Substitutions in a minibinder against a Rubellimicrobium DUF6881 protein

The target was a DUF6881 domain-containing protein from Rubellimicrobium.

Target sequence: MRYYLATWAEPAPDEPVWMALEIEEDGSCPRLIEHFELGWTGTREAWREESDSLLDDPFDPEAAAEDPGLTLREIPAESFAALWEAQETDPPEEE

Starting minibinder sequence: SEELRKYLETLEIAFNRYKENGGEYKKSKPFPPPSKRYRRYLRRKIAELAGIPVPKGLKNLSLEEKDKVFKKFVKEVKKKLAQ

Predicted structure:
């Protein structure tokens, strides 16, 4: 299991400022955290979205280098865990 | 207020992209599209700041019906901003 922090230099208003990703050896993403400019931070889990991965394709750190506005950095598992546990994961359901 | 305008602007951008994509989230490669929970958060925050009810019952609506509900919501928020 490896952990990454993706940060965008100029995100659109409806796009994350940063994401923290949990990546398995096969490149699947079972968990991620997304943070938006207006202060909202949310957790996502692949199983809650009825999937094996939050990514359509296996994660490829070298492919991320093609986006000049994106910075990708590997982070310790402890850093991801701290971010994850700090979040209130679900707002009340209103449909 | 300036806060309310900023939240509304963000939601309008997100909804317009959703509408332009035929009622689907657009993926940003290599990453997944932003969570629908963010749009829900924005609607709730805007409604709270504007002092109006949060729109409900959107899940089973067509894209055209969702657009009508959204435009009504925006109109009500803009009315509050003008006060």
């Amino acid at each position: 299991m490896r952990y990454y922090l993706a940060t965008w230099a100029e995100p659109a208003p409806d796009e994350p400022v940063w994401m923290a990703l949990e990546i398995e050896e096969d490149g699947s993403c079972p968990r991620l955290i997304e943070h938006f400019e207006l202060g909202w931070t949310g957790t996502r889990e692949a199983w809650r979205e009825e999937s094996d991965s939050l990514l359509d394709d296996p994660f490829d750190p070298e492919a991320a280098a093609e986006d000049p506005g994106l910075t990708l950095r590997e982070i310790p598992a402890e850093s991801f865990a701290a971010l994850w546990e700090a979040q209130e994961t679900d707002p009340p359901e209103e449909e | 207020s300036e806060e309310l305008r900023k939240y509304l602007e963000t939601l309008e951008i997100a909804f317009n992209r959703y509408k332009e994509n035929g009622g689907e989230y657009k993926k940003s490669k290599p990453f997944p599209p932003p969570s629908k929970r963010y749009r829900r958060y924005l609607r709730r925050k805007i409604a709270e700041l504007a002092g109006i009810p949060v729109p409900k019952g959107l899940k089973n609506l067509s894209l055209e019906e969702k657009d009508k509900v959204f435009k009504k919501f925006v109109k009500e928020v803009k009315k509050k901003l003008a006060q």

All structures and binding effects here were predicted by a model, and experiments might show otherwise.

The first mutant, I13Y+A14N, came out level with the starting design in the prediction. Both positions lay in the binder's first helix. I13 had rested against target P13, and the larger tyrosine also reached target A12 and D14, while N14 added a hydrogen bond to D14. Other contacts shifted in both directions: binder S28 gained a hydrogen bond to target E15, for example, but binder R17 lost its salt bridge to that residue. Neither substitution was kept.

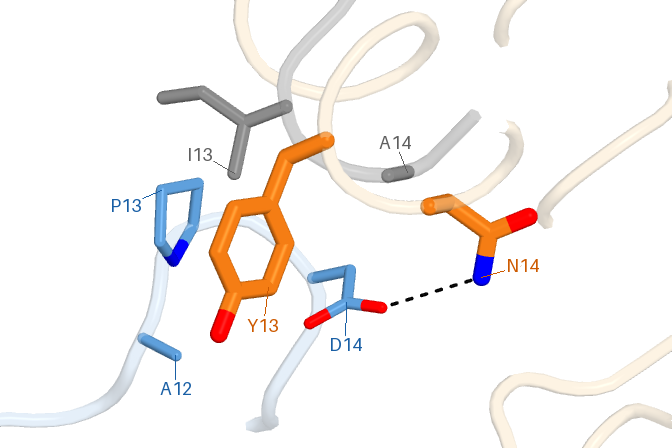
I13Y+A14N beside target A12, P13 and D14, with old side chains in gray, new ones in orange and target residues in blue. The close-ups each come from a single predicted structure, whose polar contacts are dashed; the text goes by what most predictions agree on, which may be fewer bonds.

F31Y+K59F, at two loop positions, was neither favored nor disfavored by the calculation. Binder F31 had lain in a hydrophobic patch formed by target A6, W8, M19, L21, F59 and L70, of which the more polar tyrosine retained only W8 and L70. At binder position 59, a salt bridge to target E95 gave way to packing and a backbone hydrogen bond with the same residue. The contacts did not explain why the loss of hydrophobic packing cost so little, and the starting design was retained.

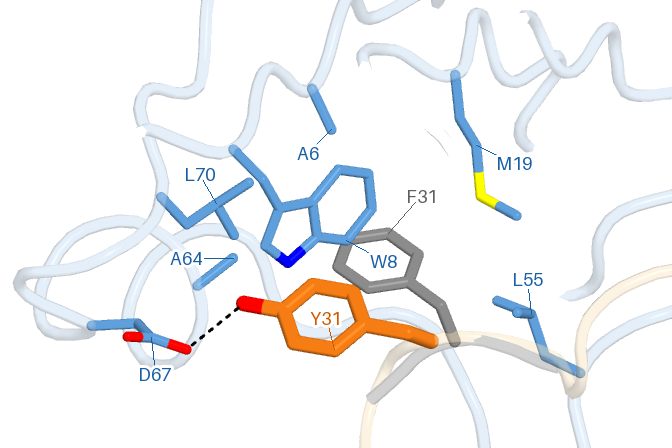
F31Y with target A6, W8, M19, L55, A64, D67 and L70.

With K29Q, the modelled interface was about as good as before. This loop lysine had made no lasting contact with the target, whereas glutamine formed a hydrogen bond to target D57. Such a bond may gain little when water can satisfy the same groups, and the substitution was not carried forward.

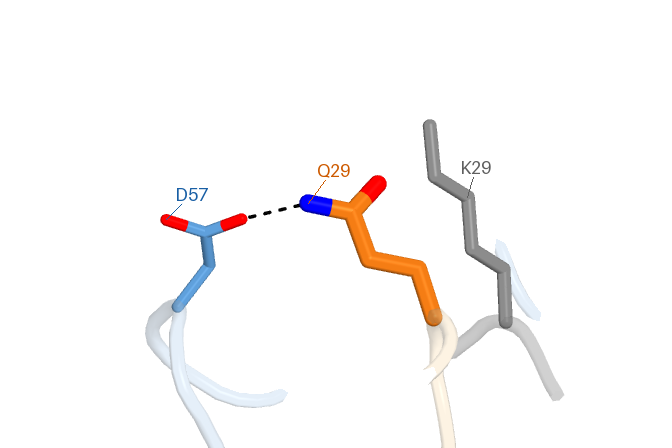
K29Q with target D57.

S35I also tied with the starting design in the prediction. The backbone of this loop serine had formed a hydrogen bond to target E34, but isoleucine only grazed target D14. Binder Y38 replaced R17 in packing on D14, and binder R37 moved close to the like charge of target R44. The rearrangement brought no net benefit, so serine stayed.

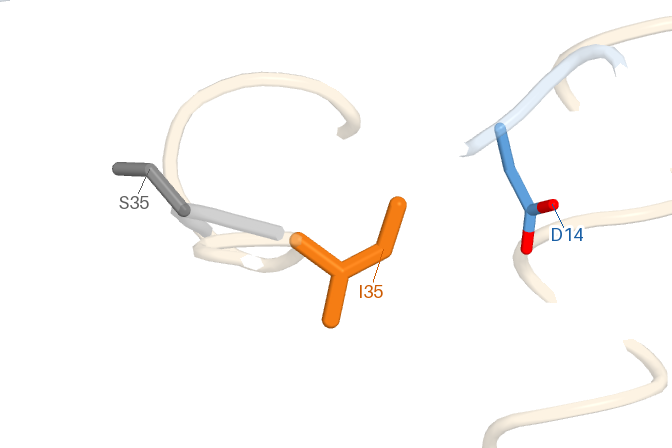
S35I near target D14, with the old binder laid onto the new pose.

The calculation showed no preference between P33L+Y38L and the starting design. The backbone hydrogen bond from binder P33 to target R44 disappeared, and the leucine in its place only brushed target M19. In the binder's second helix, leucine at position 38 kept the tyrosine's contacts with target F36 and W40 and added one with D14. The pair was tolerated but not adopted.

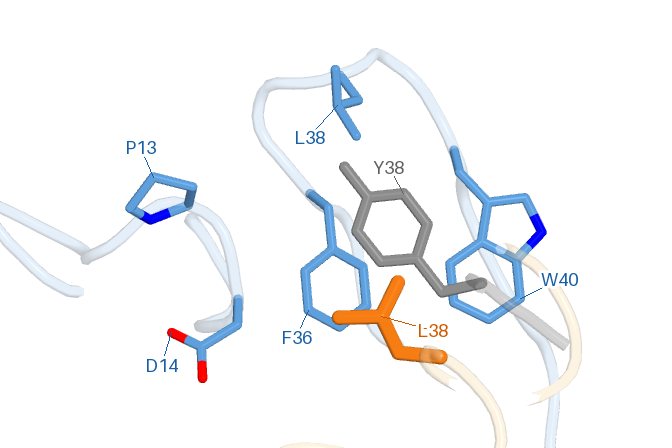
Y38L with target P13, D14, F36, L38 and W40.

P33R left the prediction essentially unchanged. The backbone bond to target R44 was again lost, and the arginine made only glancing contact with target E34, without forming a salt bridge. Binder Y7 gained a hydrogen bond to the backbone of target L38. Proline was retained, although it appeared dispensable in this background.

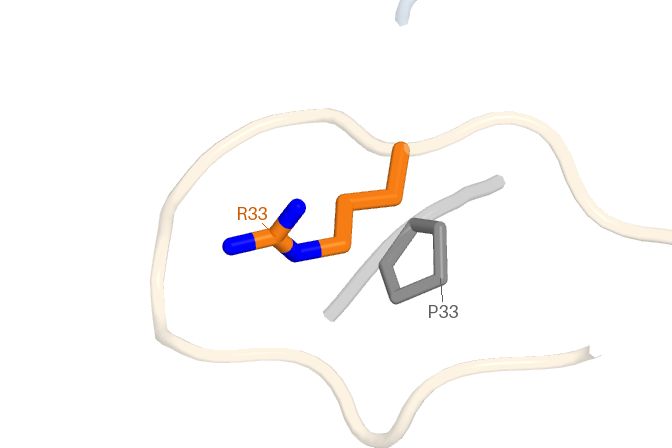
P33R, with no target residue close enough to be drawn.

Y7F+Y38W came out far ahead of the starting design in the prediction. In the first helix, F7 packed against target L38 as the tyrosine had. Binder W38 kept the contacts with target F36 and W40 and extended to D14. Nearby, binder S35 gained a further hydrogen bond to target E34 and contact with target R44, and binder Y41 formed a hydrogen bond to the backbone of target L38, although the salt bridge from binder R17 to target E15 was lost. Leucine at position 38 had reached the same target residues without benefit, so the broad indole ring may have covered this aromatic surface better. Neither substitution was tested alone, however, and both were carried forward in the best design so far.

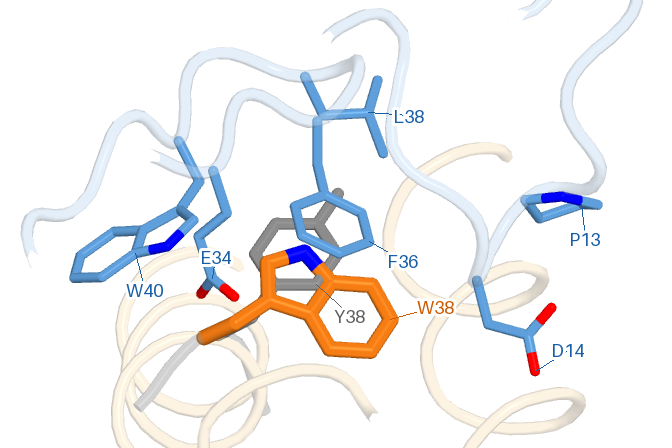
Y38W with target P13, D14, E34, F36, L38 and W40.

K6M+Y41Q was strongly disfavored by the calculation relative to that design. Binder K6 had leaned on target L38, while Y41, in the second helix, had covered target G39 and W40 and bonded to the L38 backbone. The mutant could not be placed reliably on the target, so its contacts could not be read. Loss of the tyrosine's ring and hydroxyl was a plausible cause, but K6M may have contributed. Both substitutions were discarded.

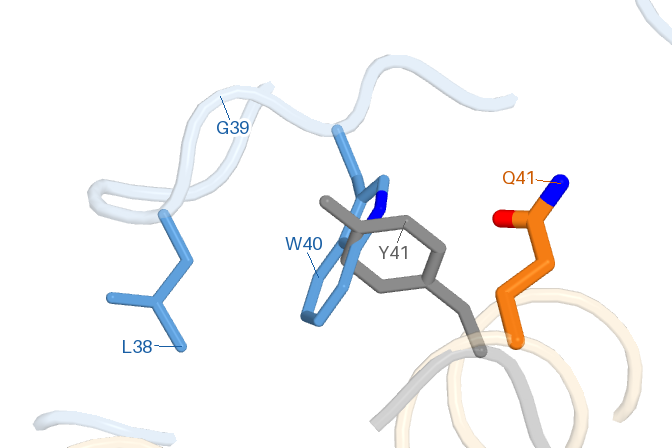
Y41Q with target L38, G39 and W40.

The modelled interface improved with S28K+V54A. Binder S28 had had no steady partner, whereas lysine lay against target E15 and formed a salt bridge with it. Binder R17 also regained its bridge to E15, while binder T10 lost contact with target L38 and binder R44 lost a bridge to target E93. Loop position 54 made no lasting target contact as either valine or alanine. The added positive charge beside an acidic target loop was therefore the likelier source of the gain, though it was not isolated. This mutant became the best design so far.

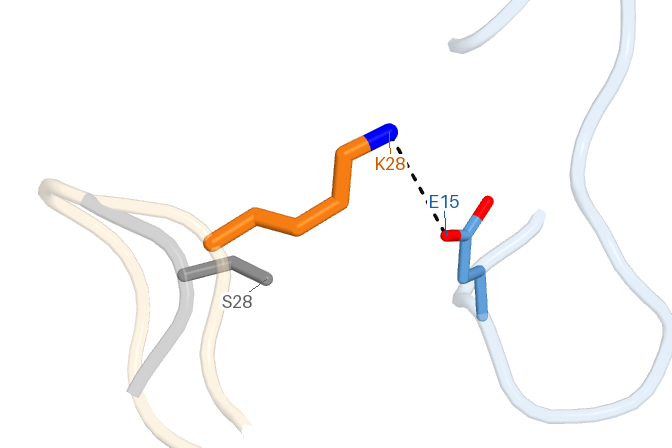
S28K with target E15.

F7M+P34M fell far behind in the prediction. Methionine at position 7 scarcely reached target L38, against which phenylalanine had packed. In the loop, M34 kept the proline's contact with target F36 and added D14, but the second helix lost several interactions: R37 with target W40, W38 with target D14, and the Y41 hydrogen bond to target L38. Replacing a rigid proline may have unsettled the adjoining helix, or the missing aromatic ring may have mattered more. The pair was dropped.

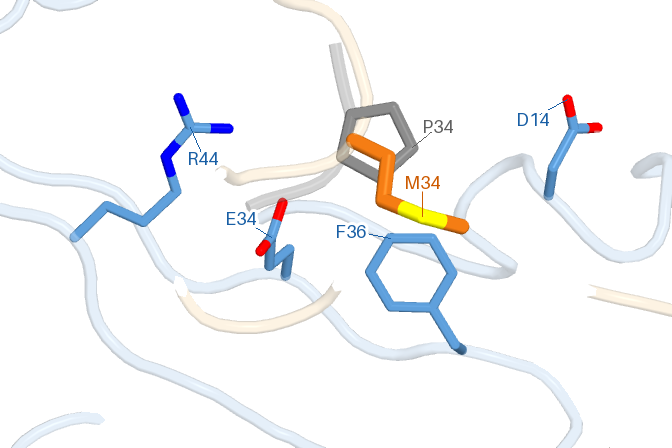
P34M with target D14, E34, F36 and R44.

With K27R+Y41R, the modelled interface deteriorated sharply. In the loop, K27 had formed a salt bridge with target D56. Arginine turned instead to target E15 and P16, and binder K28 lost its hold on E15. R41 still touched target W40 and gained a salt bridge to D90, but gave up the G39 contact and the bond to the L38 backbone. The new charge pairs apparently did not make up for the interactions they displaced, and neither substitution was kept.

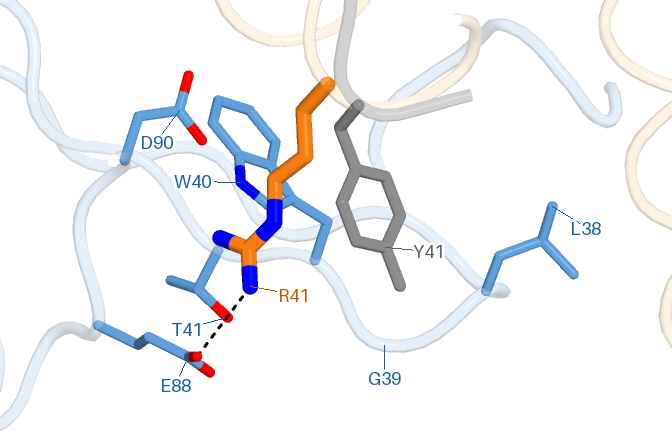
Y41R with target L38, G39, W40, T41, E88 and D90.

K27S came out behind the best design so far in the prediction. The short, uncharged serine lost the salt bridge to target D56 and found no other stable partner. As a single substitution with no other contact changes, it gave the clearest evidence that this bridge contributed to predicted binding. Lysine was retained.

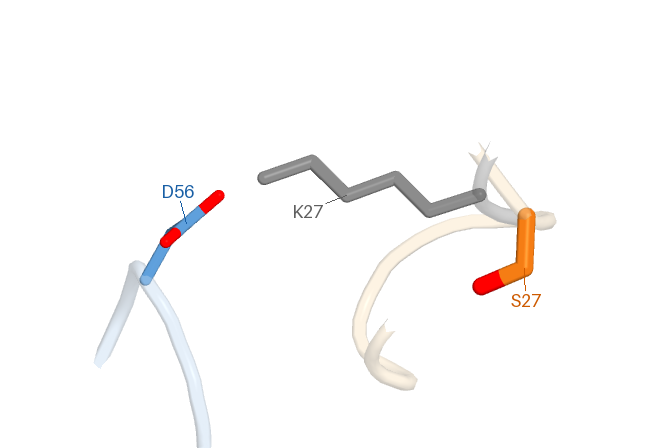
K27S with target D56.

R17H was favored by the calculation. In the first helix, arginine had packed against target D14 and formed salt bridges with D14 and E15, whereas histidine made only a hydrogen bond to D14. In the binder loop, however, K26 gained packing and a salt bridge with target E15, and K29 gained a bridge to target D57, while F31 lost its contact with target A6. The smaller side chain may have left the loop lysines freer to engage the acidic surface. R17H was carried forward in the best design so far.

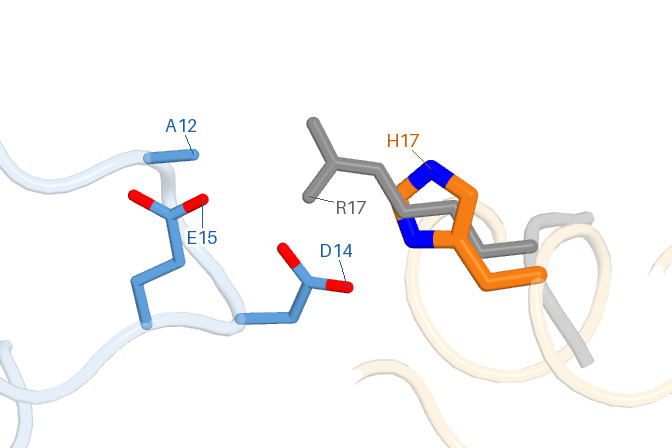
R17H with target A12, D14 and E15.

F31L+R43H caused a large deterioration of the modelled interface. Leucine kept contact with target W8 but left M19, L21, F59 and L70, lying against E15 and P16 instead. Binder K26 lost target E15 and binder P30 lost a backbone hydrogen bond with target D56, although a few contacts appeared elsewhere. Position 43, in the second helix, had no steady target contact before or after, which pointed to F31L as the likelier cause. Since tyrosine had been tolerated earlier despite reduced packing, a large aromatic ring may have been what kept this loop seated. The mutant was set aside.

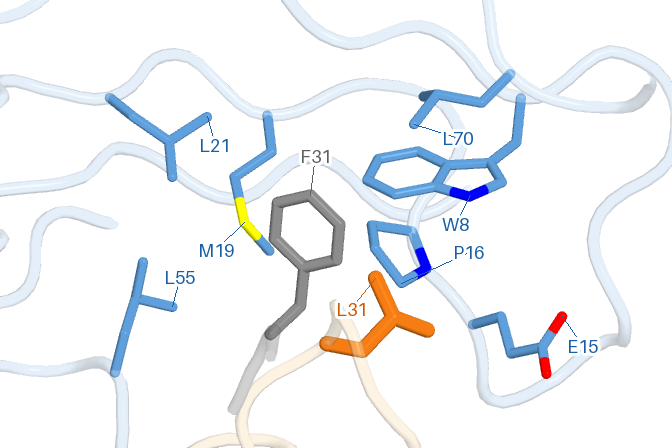
F31L with target W8, E15, P16, M19, L21, L55 and L70.

The calculation strongly disfavored F7M+Y41N. This time M7 still packed against target L38. The shorter N41 touched target W40 but lost G39 and the hydrogen bond to the L38 backbone. Every mutant that replaced Y41 had thus fared much worse, suggesting a need for tyrosine's ring and reach, although each carried a second substitution and F7M had also appeared in another poor mutant. Neither change was adopted.

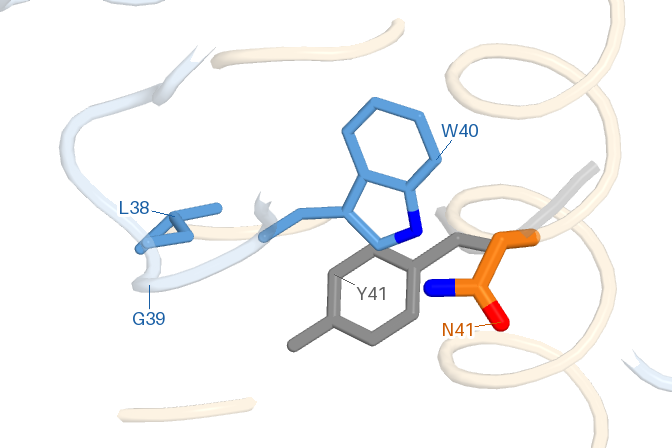
Y41N with target L38, G39 and W40.

K27I+P34W came out far behind in the prediction, and the binder shifted on the target. I27 exchanged the D56 salt bridge for packing on target L32, R44 and L55 and backbone hydrogen bonds with L54 and D56. W34 left target F36 and formed a hydrogen bond to D14. Binder K26 and K28 both lost their bridges to target E15. The lost charge and added bulk probably drew the loop out of register with its acidic partners, but their effects could not be separated. The pair was rejected.

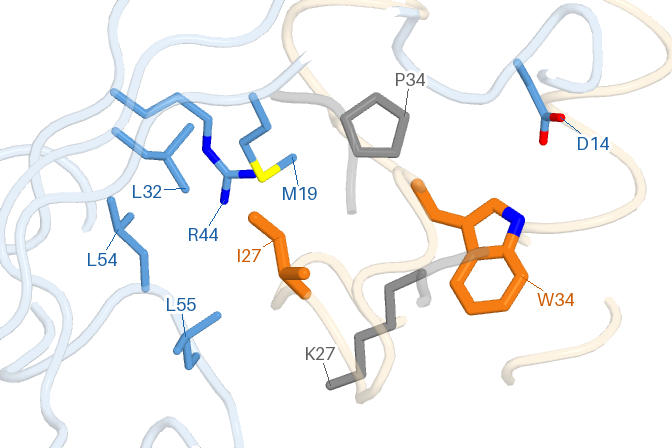
K27I+P34W with target D14, M19, L32, R44, L54 and L55, with the old binder laid onto the new pose.

The best design overall carried Y7F+R17H+S28K+Y38W+V54A. It came out far ahead of the starting design in the prediction, and its interface was modelled with confidence.

Final sequence: SEELRKFLETLEIAFNHYKENGGEYKKKKPFPPPSKRWRRYLRRKIAELAGIPAPKGLKNLSLEEKDKVFKKFVKEVKKKLAQ

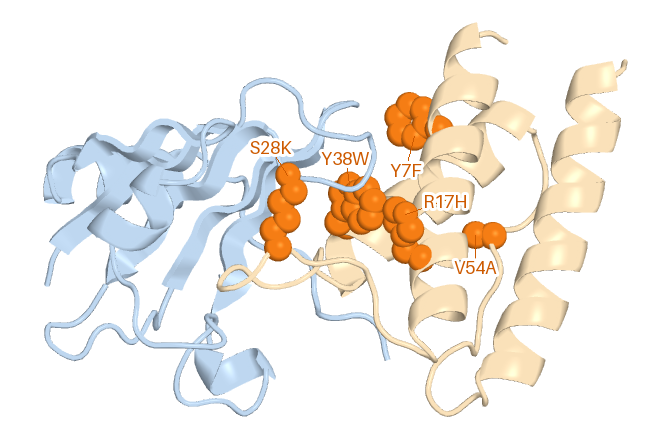
The whole final complex, with the target in pale blue, the binder in pale orange and side chains that differ from the start as orange spheres.

Overall, the predictions favored a binder that met this target's hydrophobic patches with aromatic side chains and its acidic loops with lysines. The aromatic positions were F31 against target W8, M19, L21, F59 and L70, W38 against target F36 and W40, F7 against target L38, and Y41 over target G39 and W40 with a hydrogen bond to the L38 backbone. Binder K26 and K28 paired with target E15, K27 with D56 and K29 with D57, while at binder position 17 a histidine bonded to target D14 was preferred to arginine.

The calculation disfavored removing K27, and it strongly disfavored mutants that replaced Y41, placed leucine at 31 or methionine at 7, or put a larger residue in place of P34, although these were all tested only in pairs. The substitutions tried at binder positions 13, 14, 29, 33, 35 and 59 made little difference in the starting background. Extra contacts alone were a poor guide to predicted binding, and the designs that came out ahead preserved both the aromatic anchors and the salt bridge from K27 to target D56.